# Editing a minibinder against a cupin type-2 domain-containing protein

The target was a cupin type-2 domain-containing protein from Chloroflexota, possibly a single domain of it.

Target sequence: MTTLTQLEWRTMADDHRYLIRDMALGDTTISETVLHPDQSTKGHAHPWPEVYLCNAGEGTLYLDHDGGHPLVAGARYVIPGGVHHRVSTVKGVTFTCVFEGPRR

Starting binder sequence: SEDEEEEELEELLEELLRELGLENDEEFRRAVREFTRMVRRFIRAAAEGRLTPEEQYRALAEIIEFVNKFSPEKRIVLWVVFLLLMQRYERRR

All structures and binding outcomes described here were computed, and none was measured.

## 1. Position 76

Leucine in place of Ile76, in the binder's fourth helix, gave a predicted loss. Isoleucine had rested against the target's Pro49 and Glu100, whereas leucine kept Pro49 and traded Glu100 for Val98. The two side chains are equal in size, so the position of the branch probably mattered. The starting design remained the parent sequence, the best so far and the basis for the next edit.

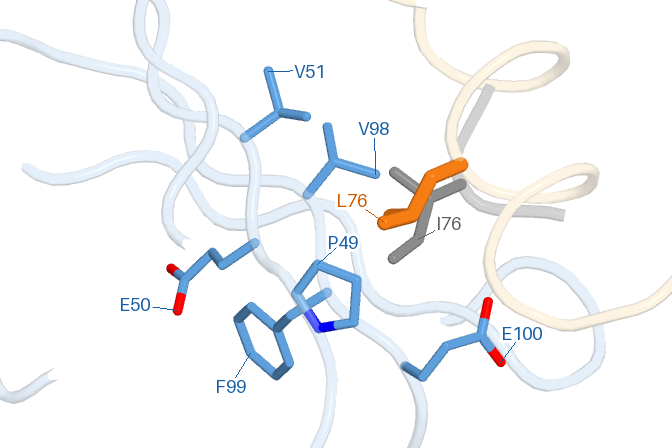
Leucine (orange) in place of Ile76 (gray), with target residues including Pro49, Val98 and Glu100 in blue. Throughout, dashed lines are the polar contacts of just the one model drawn; only those that persist from model to model count as bonds in the text.

## 2. Position 90

Tyrosine in place of Glu90, late in helix 4, produced a predicted loss. Neither side chain held a steady contact with the target. Elsewhere, the binder's Phe42 came away from the target's Leu4, but the contacts did not show how the edit caused that.

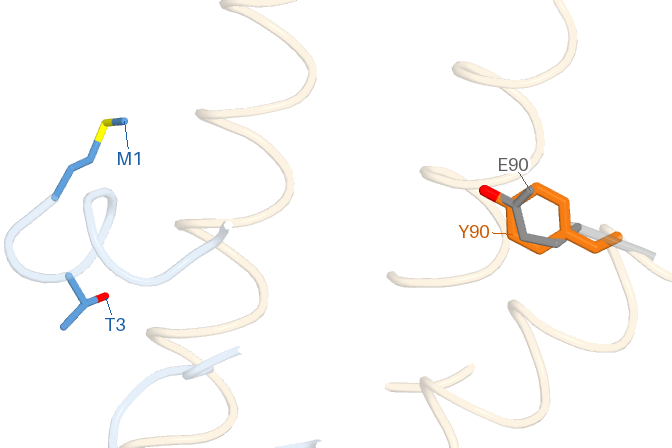
Tyrosine in place of Glu90, with the target's Met1 and Thr3.

## 3. Position 83

With alanine in place of Leu83 in helix 4, the predicted loss was large. Leucine had lain against Ile30 and Thr96 on the target's strands, and the variant could not be placed reliably on the target. Alanine's single methyl group was probably too small to cover this patch.

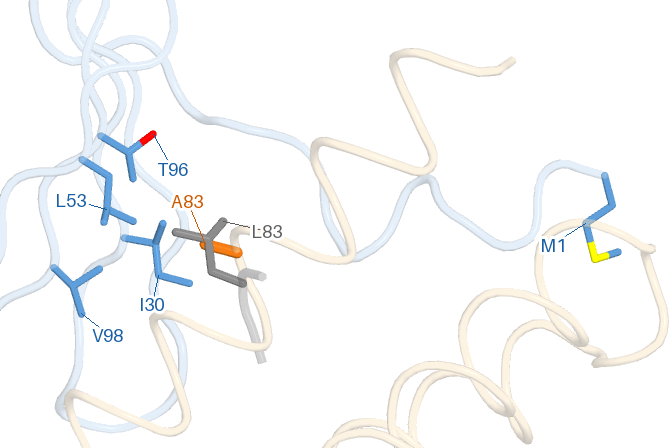
Alanine in place of Leu83, with the target's Ile30, Leu53 and Thr96.

## 4. Position 80

Threonine in place of Val80, also in helix 4, brought a predicted gain and entered the parent sequence. Valine had packed against the target's Val51 and Val98, while threonine only grazed these and Leu53. New contacts appeared elsewhere: the binder's Ala46 met the target's Leu4, and the binder's Gln56 formed a hydrogen bond to Thr5 and leaned on Gln6. Exchanging a methyl for a hydroxyl may have let the binder settle closer to the target's N-terminal segment.

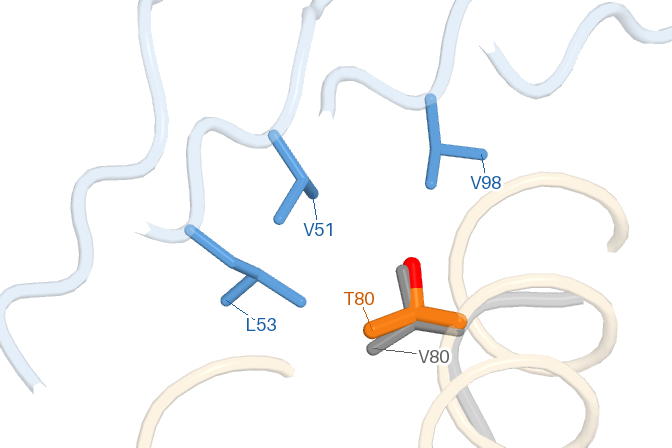
Threonine in place of Val80, with the target's Val51, Leu53 and Val98.

## 5. Position 3

Glutamate in place of Asp3, early in helix 1, left the prediction essentially unchanged and was not kept. Neither acidic side chain engaged the target steadily. The binder's Gln56 stopped packing against the target's Gln6, at no evident cost.

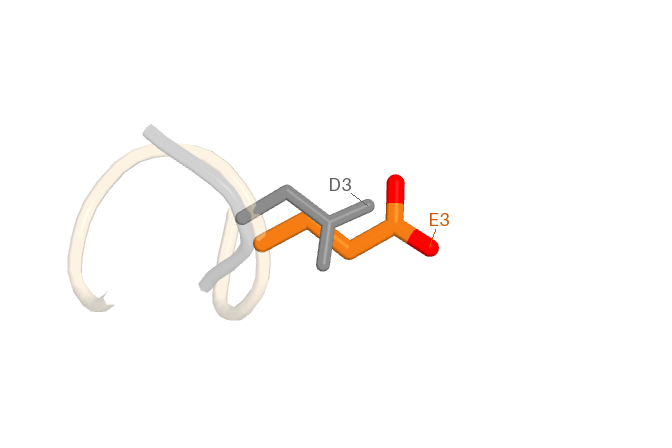
Glutamate in place of Asp3, with no target residue near enough to draw.

## 6. Positions 15, 68 and 84

This trial put valine in place of Glu15, tyrosine in place of Asn68 and glutamate in place of Leu84. A large predicted loss followed. In the parent sequence, Glu15 in helix 1 formed a salt bridge with the target's Arg76, Asn68 in helix 3 brushed its Gly26 and Asp27, and Leu84 in helix 4 brushed its Leu53. The variant had no dependable binding arrangement. Losing the bridge, crowding a loop or placing a charge beside a hydrophobic residue could each have contributed.

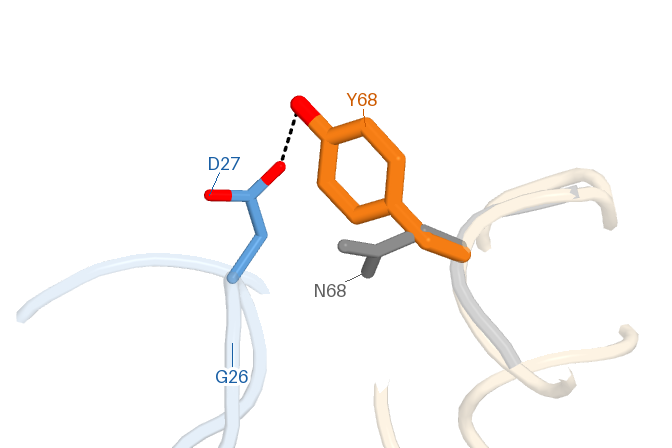
Tyrosine in place of Asn68, with the target's Gly26 and Asp27.

## 7. Position 50

Alanine in place of Arg50, in a binder loop, was neutral in the prediction, and the parent sequence stood. Neither residue made a lasting target contact, although a hydrogen bond from the binder's Gln56 to the target's Thr5 disappeared.

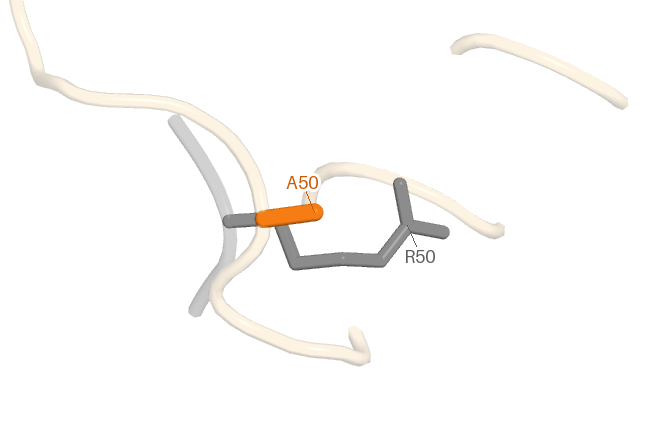
Alanine in place of Arg50, with no target residue within drawing range.

## 8. Position 76 again

Leucine in place of Ile76, now alongside Thr80, gave a large predicted loss. Here isoleucine packed only against the target's Pro49. Leucine also reached Val51 and Val98, but the binder's Leu16 lost its own contact with Val51. As in trial 1, leucine's shape seemed to fit less well, even though it touched more of the target.

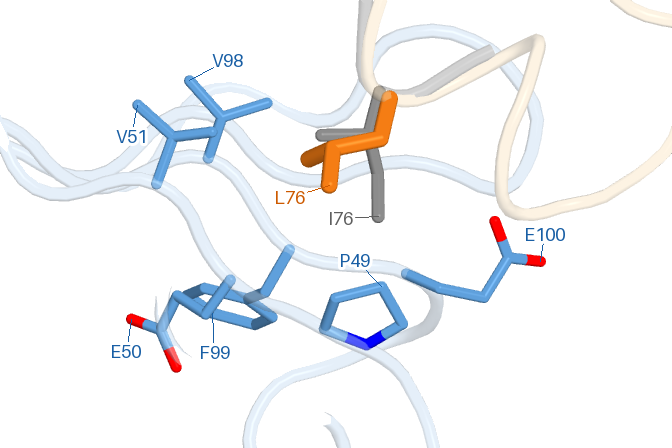
Leucine in place of Ile76, with the target's Pro49, Val51 and Val98.

## 9. Position 56

Isoleucine in place of Gln56, in helix 3, led to a large predicted loss. Glutamine had hydrogen-bonded to the target's Thr5, including its backbone, and rested on Gln6. Isoleucine, whose side chain cannot form hydrogen bonds, kept only the packing. The binder's Phe42 moved from the target's Leu4 to Thr3, and the binder's Ala46 and Met86 lost the target's Leu4 and Leu7, respectively. The amide may have helped hold this segment in position for several binder residues.

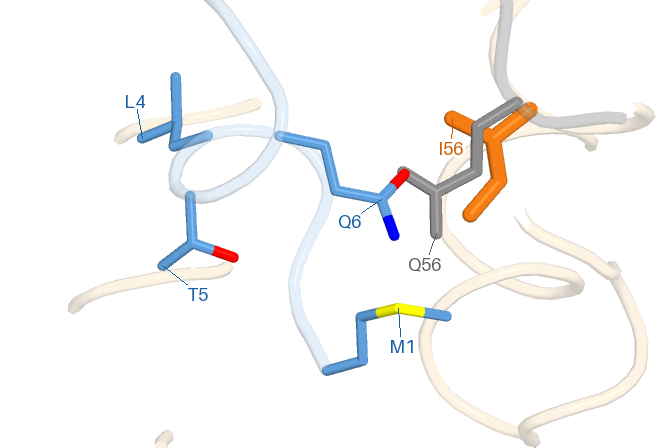
Isoleucine in place of Gln56, with the target's Leu4, Thr5 and Gln6.

## 10. Position 56 again

Threonine in place of Gln56 also caused a large predicted loss. It made neither bond to the target's Thr5 and scarcely reached Gln6. The binder's Phe42 and Ala46 left the target's Leu4, and the binder's Pro53 lost a backbone hydrogen bond to Gln6, although the binder's Met86 picked up Thr3. Polarity alone was apparently insufficient without glutamine's reach.

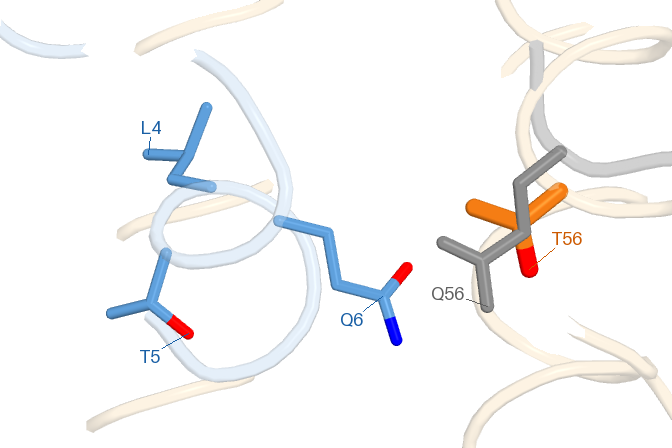
Threonine in place of Gln56, with the target's Leu4, Thr5 and Gln6.

## 11. Position 57

Arginine in place of Tyr57, in helix 3, yielded a predicted gain and joined Thr80 in the parent sequence. Both side chains lay against the target's Gln6, and the backbone hydrogen bond from the binder's Pro53 to that residue was lost. A long, flexible, polar side chain can suit a glutamine neighbour, but these contacts did not explain the gain.

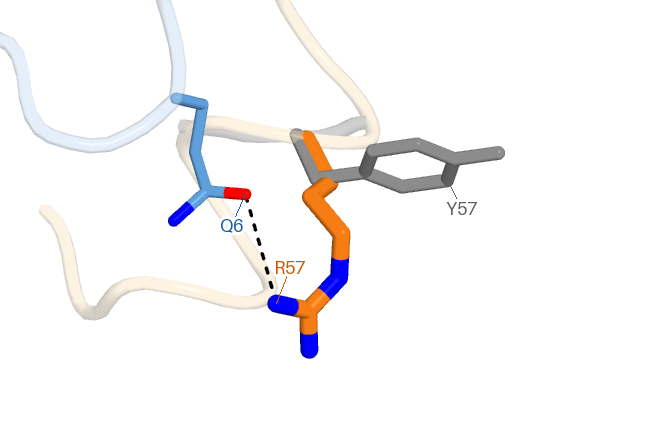
Arginine in place of Tyr57, with the target's Gln6.

## 12. Position 82

Tyrosine in place of Phe82, in helix 4, resulted in a predicted loss. Phenylalanine had touched the target's Leu7 and Leu25, and tyrosine retained only Leu25. The binder's Met86 also lost Leu7, while its Gln56 lost hydrogen bonds to the target backbone at Thr3 and Thr5. The added hydroxyl may have fitted poorly between the leucines and disturbed the N-terminal segment.

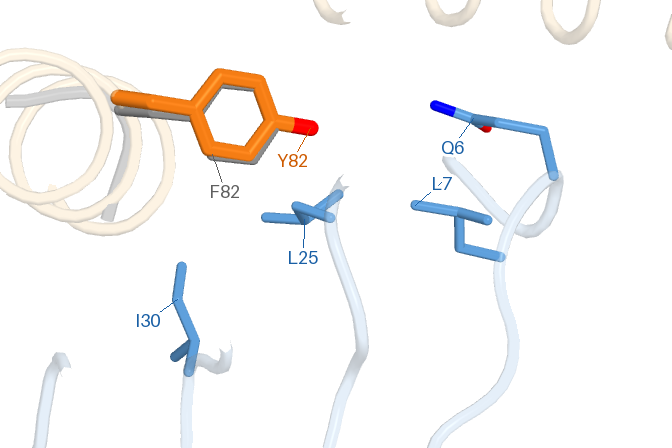
Tyrosine in place of Phe82, with the target's Leu7, Leu25 and Ile30.

## 13. Positions 12, 76 and 82

Phenylalanine in place of Leu12, leucine in place of Ile76 and tyrosine in place of Phe82 together gave a predicted loss. In helix 1, Phe12 extended leucine's contact with the target's Arg76 to Val51, Tyr77 and Val78. Leu76 again added the target's Val51 and Val98, and Tyr82 left the target's Leu7 and Leu25 for Leu4 and a hydrogen bond to Thr3. Among other shifts, the binder's Glu15 lost its salt bridge. Two of these edits had already been unfavorable alone, so the effect of Phe12 remained unknown.

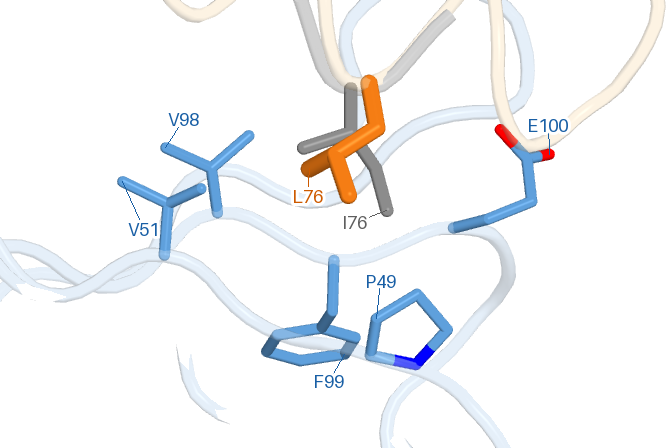
Leucine in place of Ile76, with the target's Pro49, Val51 and Val98.

## 14. Positions 42, 75 and 89

Glutamate in place of Phe42, proline in place of Arg75 and isoleucine in place of Tyr89 came with a large predicted loss. Phe42 in helix 2 had covered the target's Leu4. In helix 4, Arg75 had formed salt bridges with the target's Asp27 and Glu100, and Tyr89 had skimmed its Thr2 and Thr3. No trustworthy complex emerged for the variant. Proline removed a charge and could have distorted the helix, while glutamate was an unlikely partner for leucine, but no single cause was isolated.

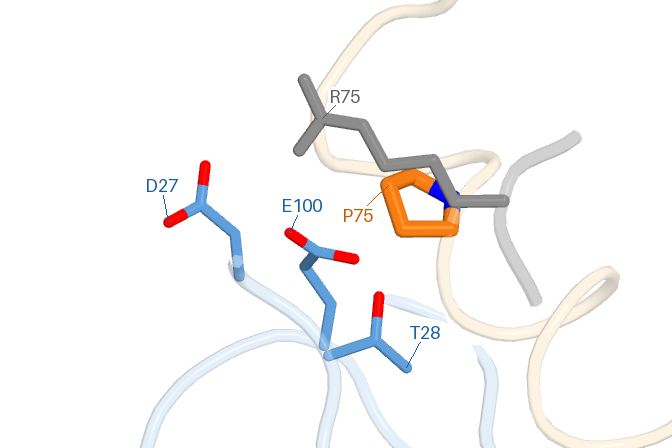
Proline in place of Arg75, laid onto the earlier design's pose, with the target's Asp27, Thr28 and Glu100.

## 15. Position 75

For tyrosine in place of Arg75, the outcome was a predicted loss. The ring rested on the target's Asp27, but the salt bridges to Asp27 and Glu100 were gone. Despite some new contacts elsewhere, the binder's Pro72 and Glu73 also lost the target's Glu100 and Pro49, respectively. This acidic pair appeared to prefer a positive charge to a neutral ring.

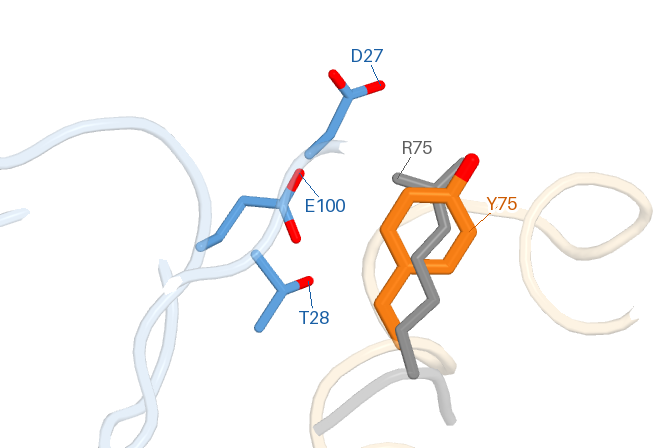
Tyrosine in place of Arg75, with the target's Asp27, Thr28 and Glu100.

## 16. Positions 15, 64 and 83

Tyrosine in place of Glu15, valine in place of Ile64 and valine in place of Leu83 produced a predicted gain, and all three entered the parent sequence. Tyr15 gave up the salt bridge but lay along the target's Arg76, Tyr77 and Val78, hydrogen-bonding to the backbone of Arg76 and Val78. Val64 in helix 3 lightly touched the target's Leu25 and Gly26, where isoleucine had grazed Gly26. Val83 kept leucine's contacts with the target's Ile30, Leu53 and Thr96, suggesting that it had the bulk alanine lacked.

Elsewhere, the binder's Leu60 gained packing against the target's Leu25, as did the binder's Arg75 and Ile76 against Glu100. Tyr15 showed the most visible change, but the gain belonged to the combination.

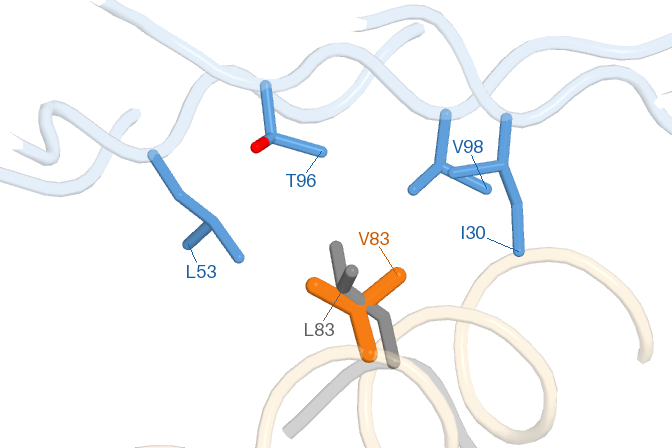
Valine in place of Leu83, with the target's Ile30, Leu53 and Thr96.

## 17. Position 45

Leucine in place of Ala45, in helix 2, made no appreciable predicted difference and was not retained. Neither residue was in steady contact with the target, so the extra hydrophobic bulk presumably had nothing there to cover.

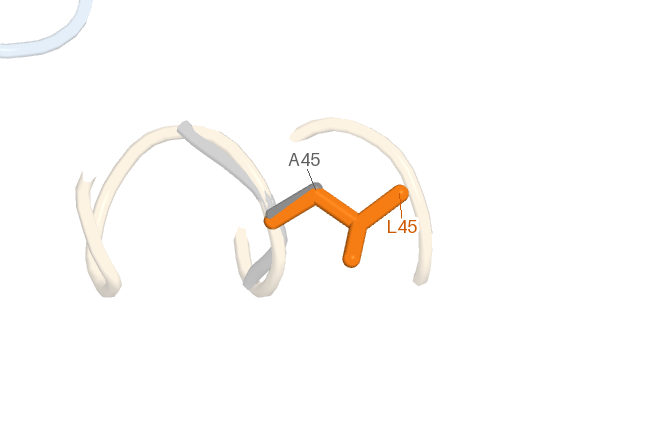
Leucine in place of Ala45, with no target residue close enough to show.

## 18. Positions 47, 60 and 72

Threonine in place of Ala47, threonine in place of Leu60 and lysine in place of Pro72 amounted to a predicted loss. Position 47 in helix 2 lost a faint contact with the target's Thr3. Thr60 in helix 3 kept the target's Leu7 but not Leu25, while Lys72 in helix 4 preserved proline's contacts with the target's Trp48 and Glu100. The binder's Tyr15, Ala46 and Gln56 also lost interactions. Reduced hydrophobic cover at position 60 was a plausible cause, though it was not tested alone.

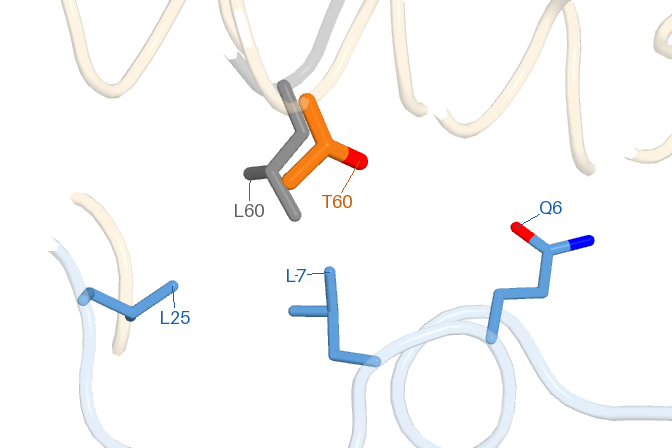
Threonine in place of Leu60, with the target's Gln6, Leu7 and Leu25.

## 19. Position 93

With isoleucine in place of Arg93, at the binder's C-terminus, the prediction stayed level and the edit was not adopted. Arginine had rested on the target's Met1, whereas isoleucine had no steady partner, which suggested that this contact contributed little.

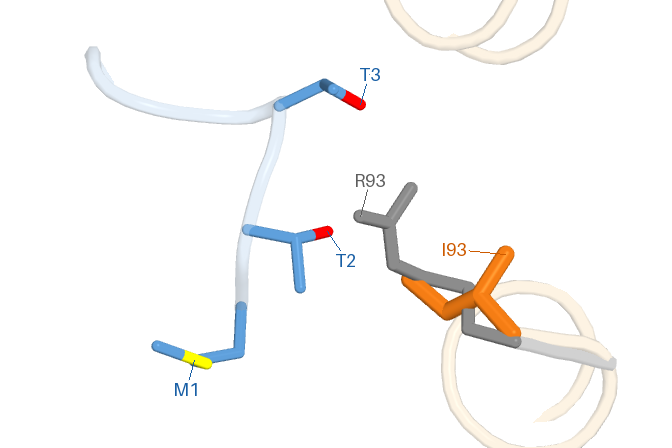
Isoleucine in place of Arg93, with the target's Met1, Thr2 and Thr3.

## The resulting design

The best design came from trial 16 and carried Tyr15, Arg57, Val64, Thr80 and Val83. It showed a large predicted gain over the start, with a confidently modelled interface.

Final binder sequence: SEDEEEEELEELLEYLLRELGLENDEEFRRAVREFTRMVRRFIRAAAEGRLTPEEQRRALAEIVEFVNKFSPEKRIVLWTVFVLLMQRYERRR

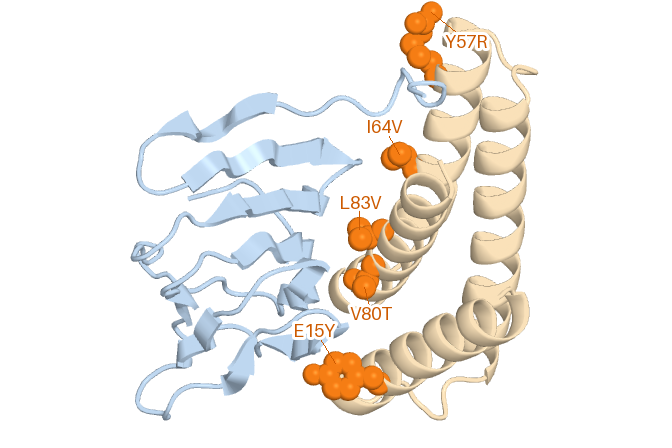
The final complex, with the target pale blue, the binder pale orange and side chains that differ from the start as orange spheres.

## What this target wants from a binder

The predictions favored a mostly hydrophobic helix 4 laid across the target's strands and adjoining loops. On that helix, they preferred isoleucine to leucine at 76, threonine to valine at 80 and phenylalanine to tyrosine at 82. Position 83 accepted leucine or, in combination, valine. The binder's Arg75 supplied a positive charge for the target's Asp27 and Glu100. The binder's Trp79 covered the target's Leu25 and Thr28, although it was never varied.

Along the target's N-terminal segment, the predictions favored glutamine at binder position 56 for hydrogen bonds to the target backbone, and arginine at 57, which in the final model hydrogen-bonded to the target's Gln6. Nonpolar binder residues at 42, 46, 60, 82 and 86 covered the target's Leu4 and Leu7. On helix 1, the favored combination set a tyrosine along the target strand from Arg76 to Val78.

The predictions argued against shrinking binder position 83 to alanine, removing the amide at 56 or neutralizing 75. Edits away from the interface brought no predicted gain, and extra contacts, as leucine at 76 showed, did not guarantee one.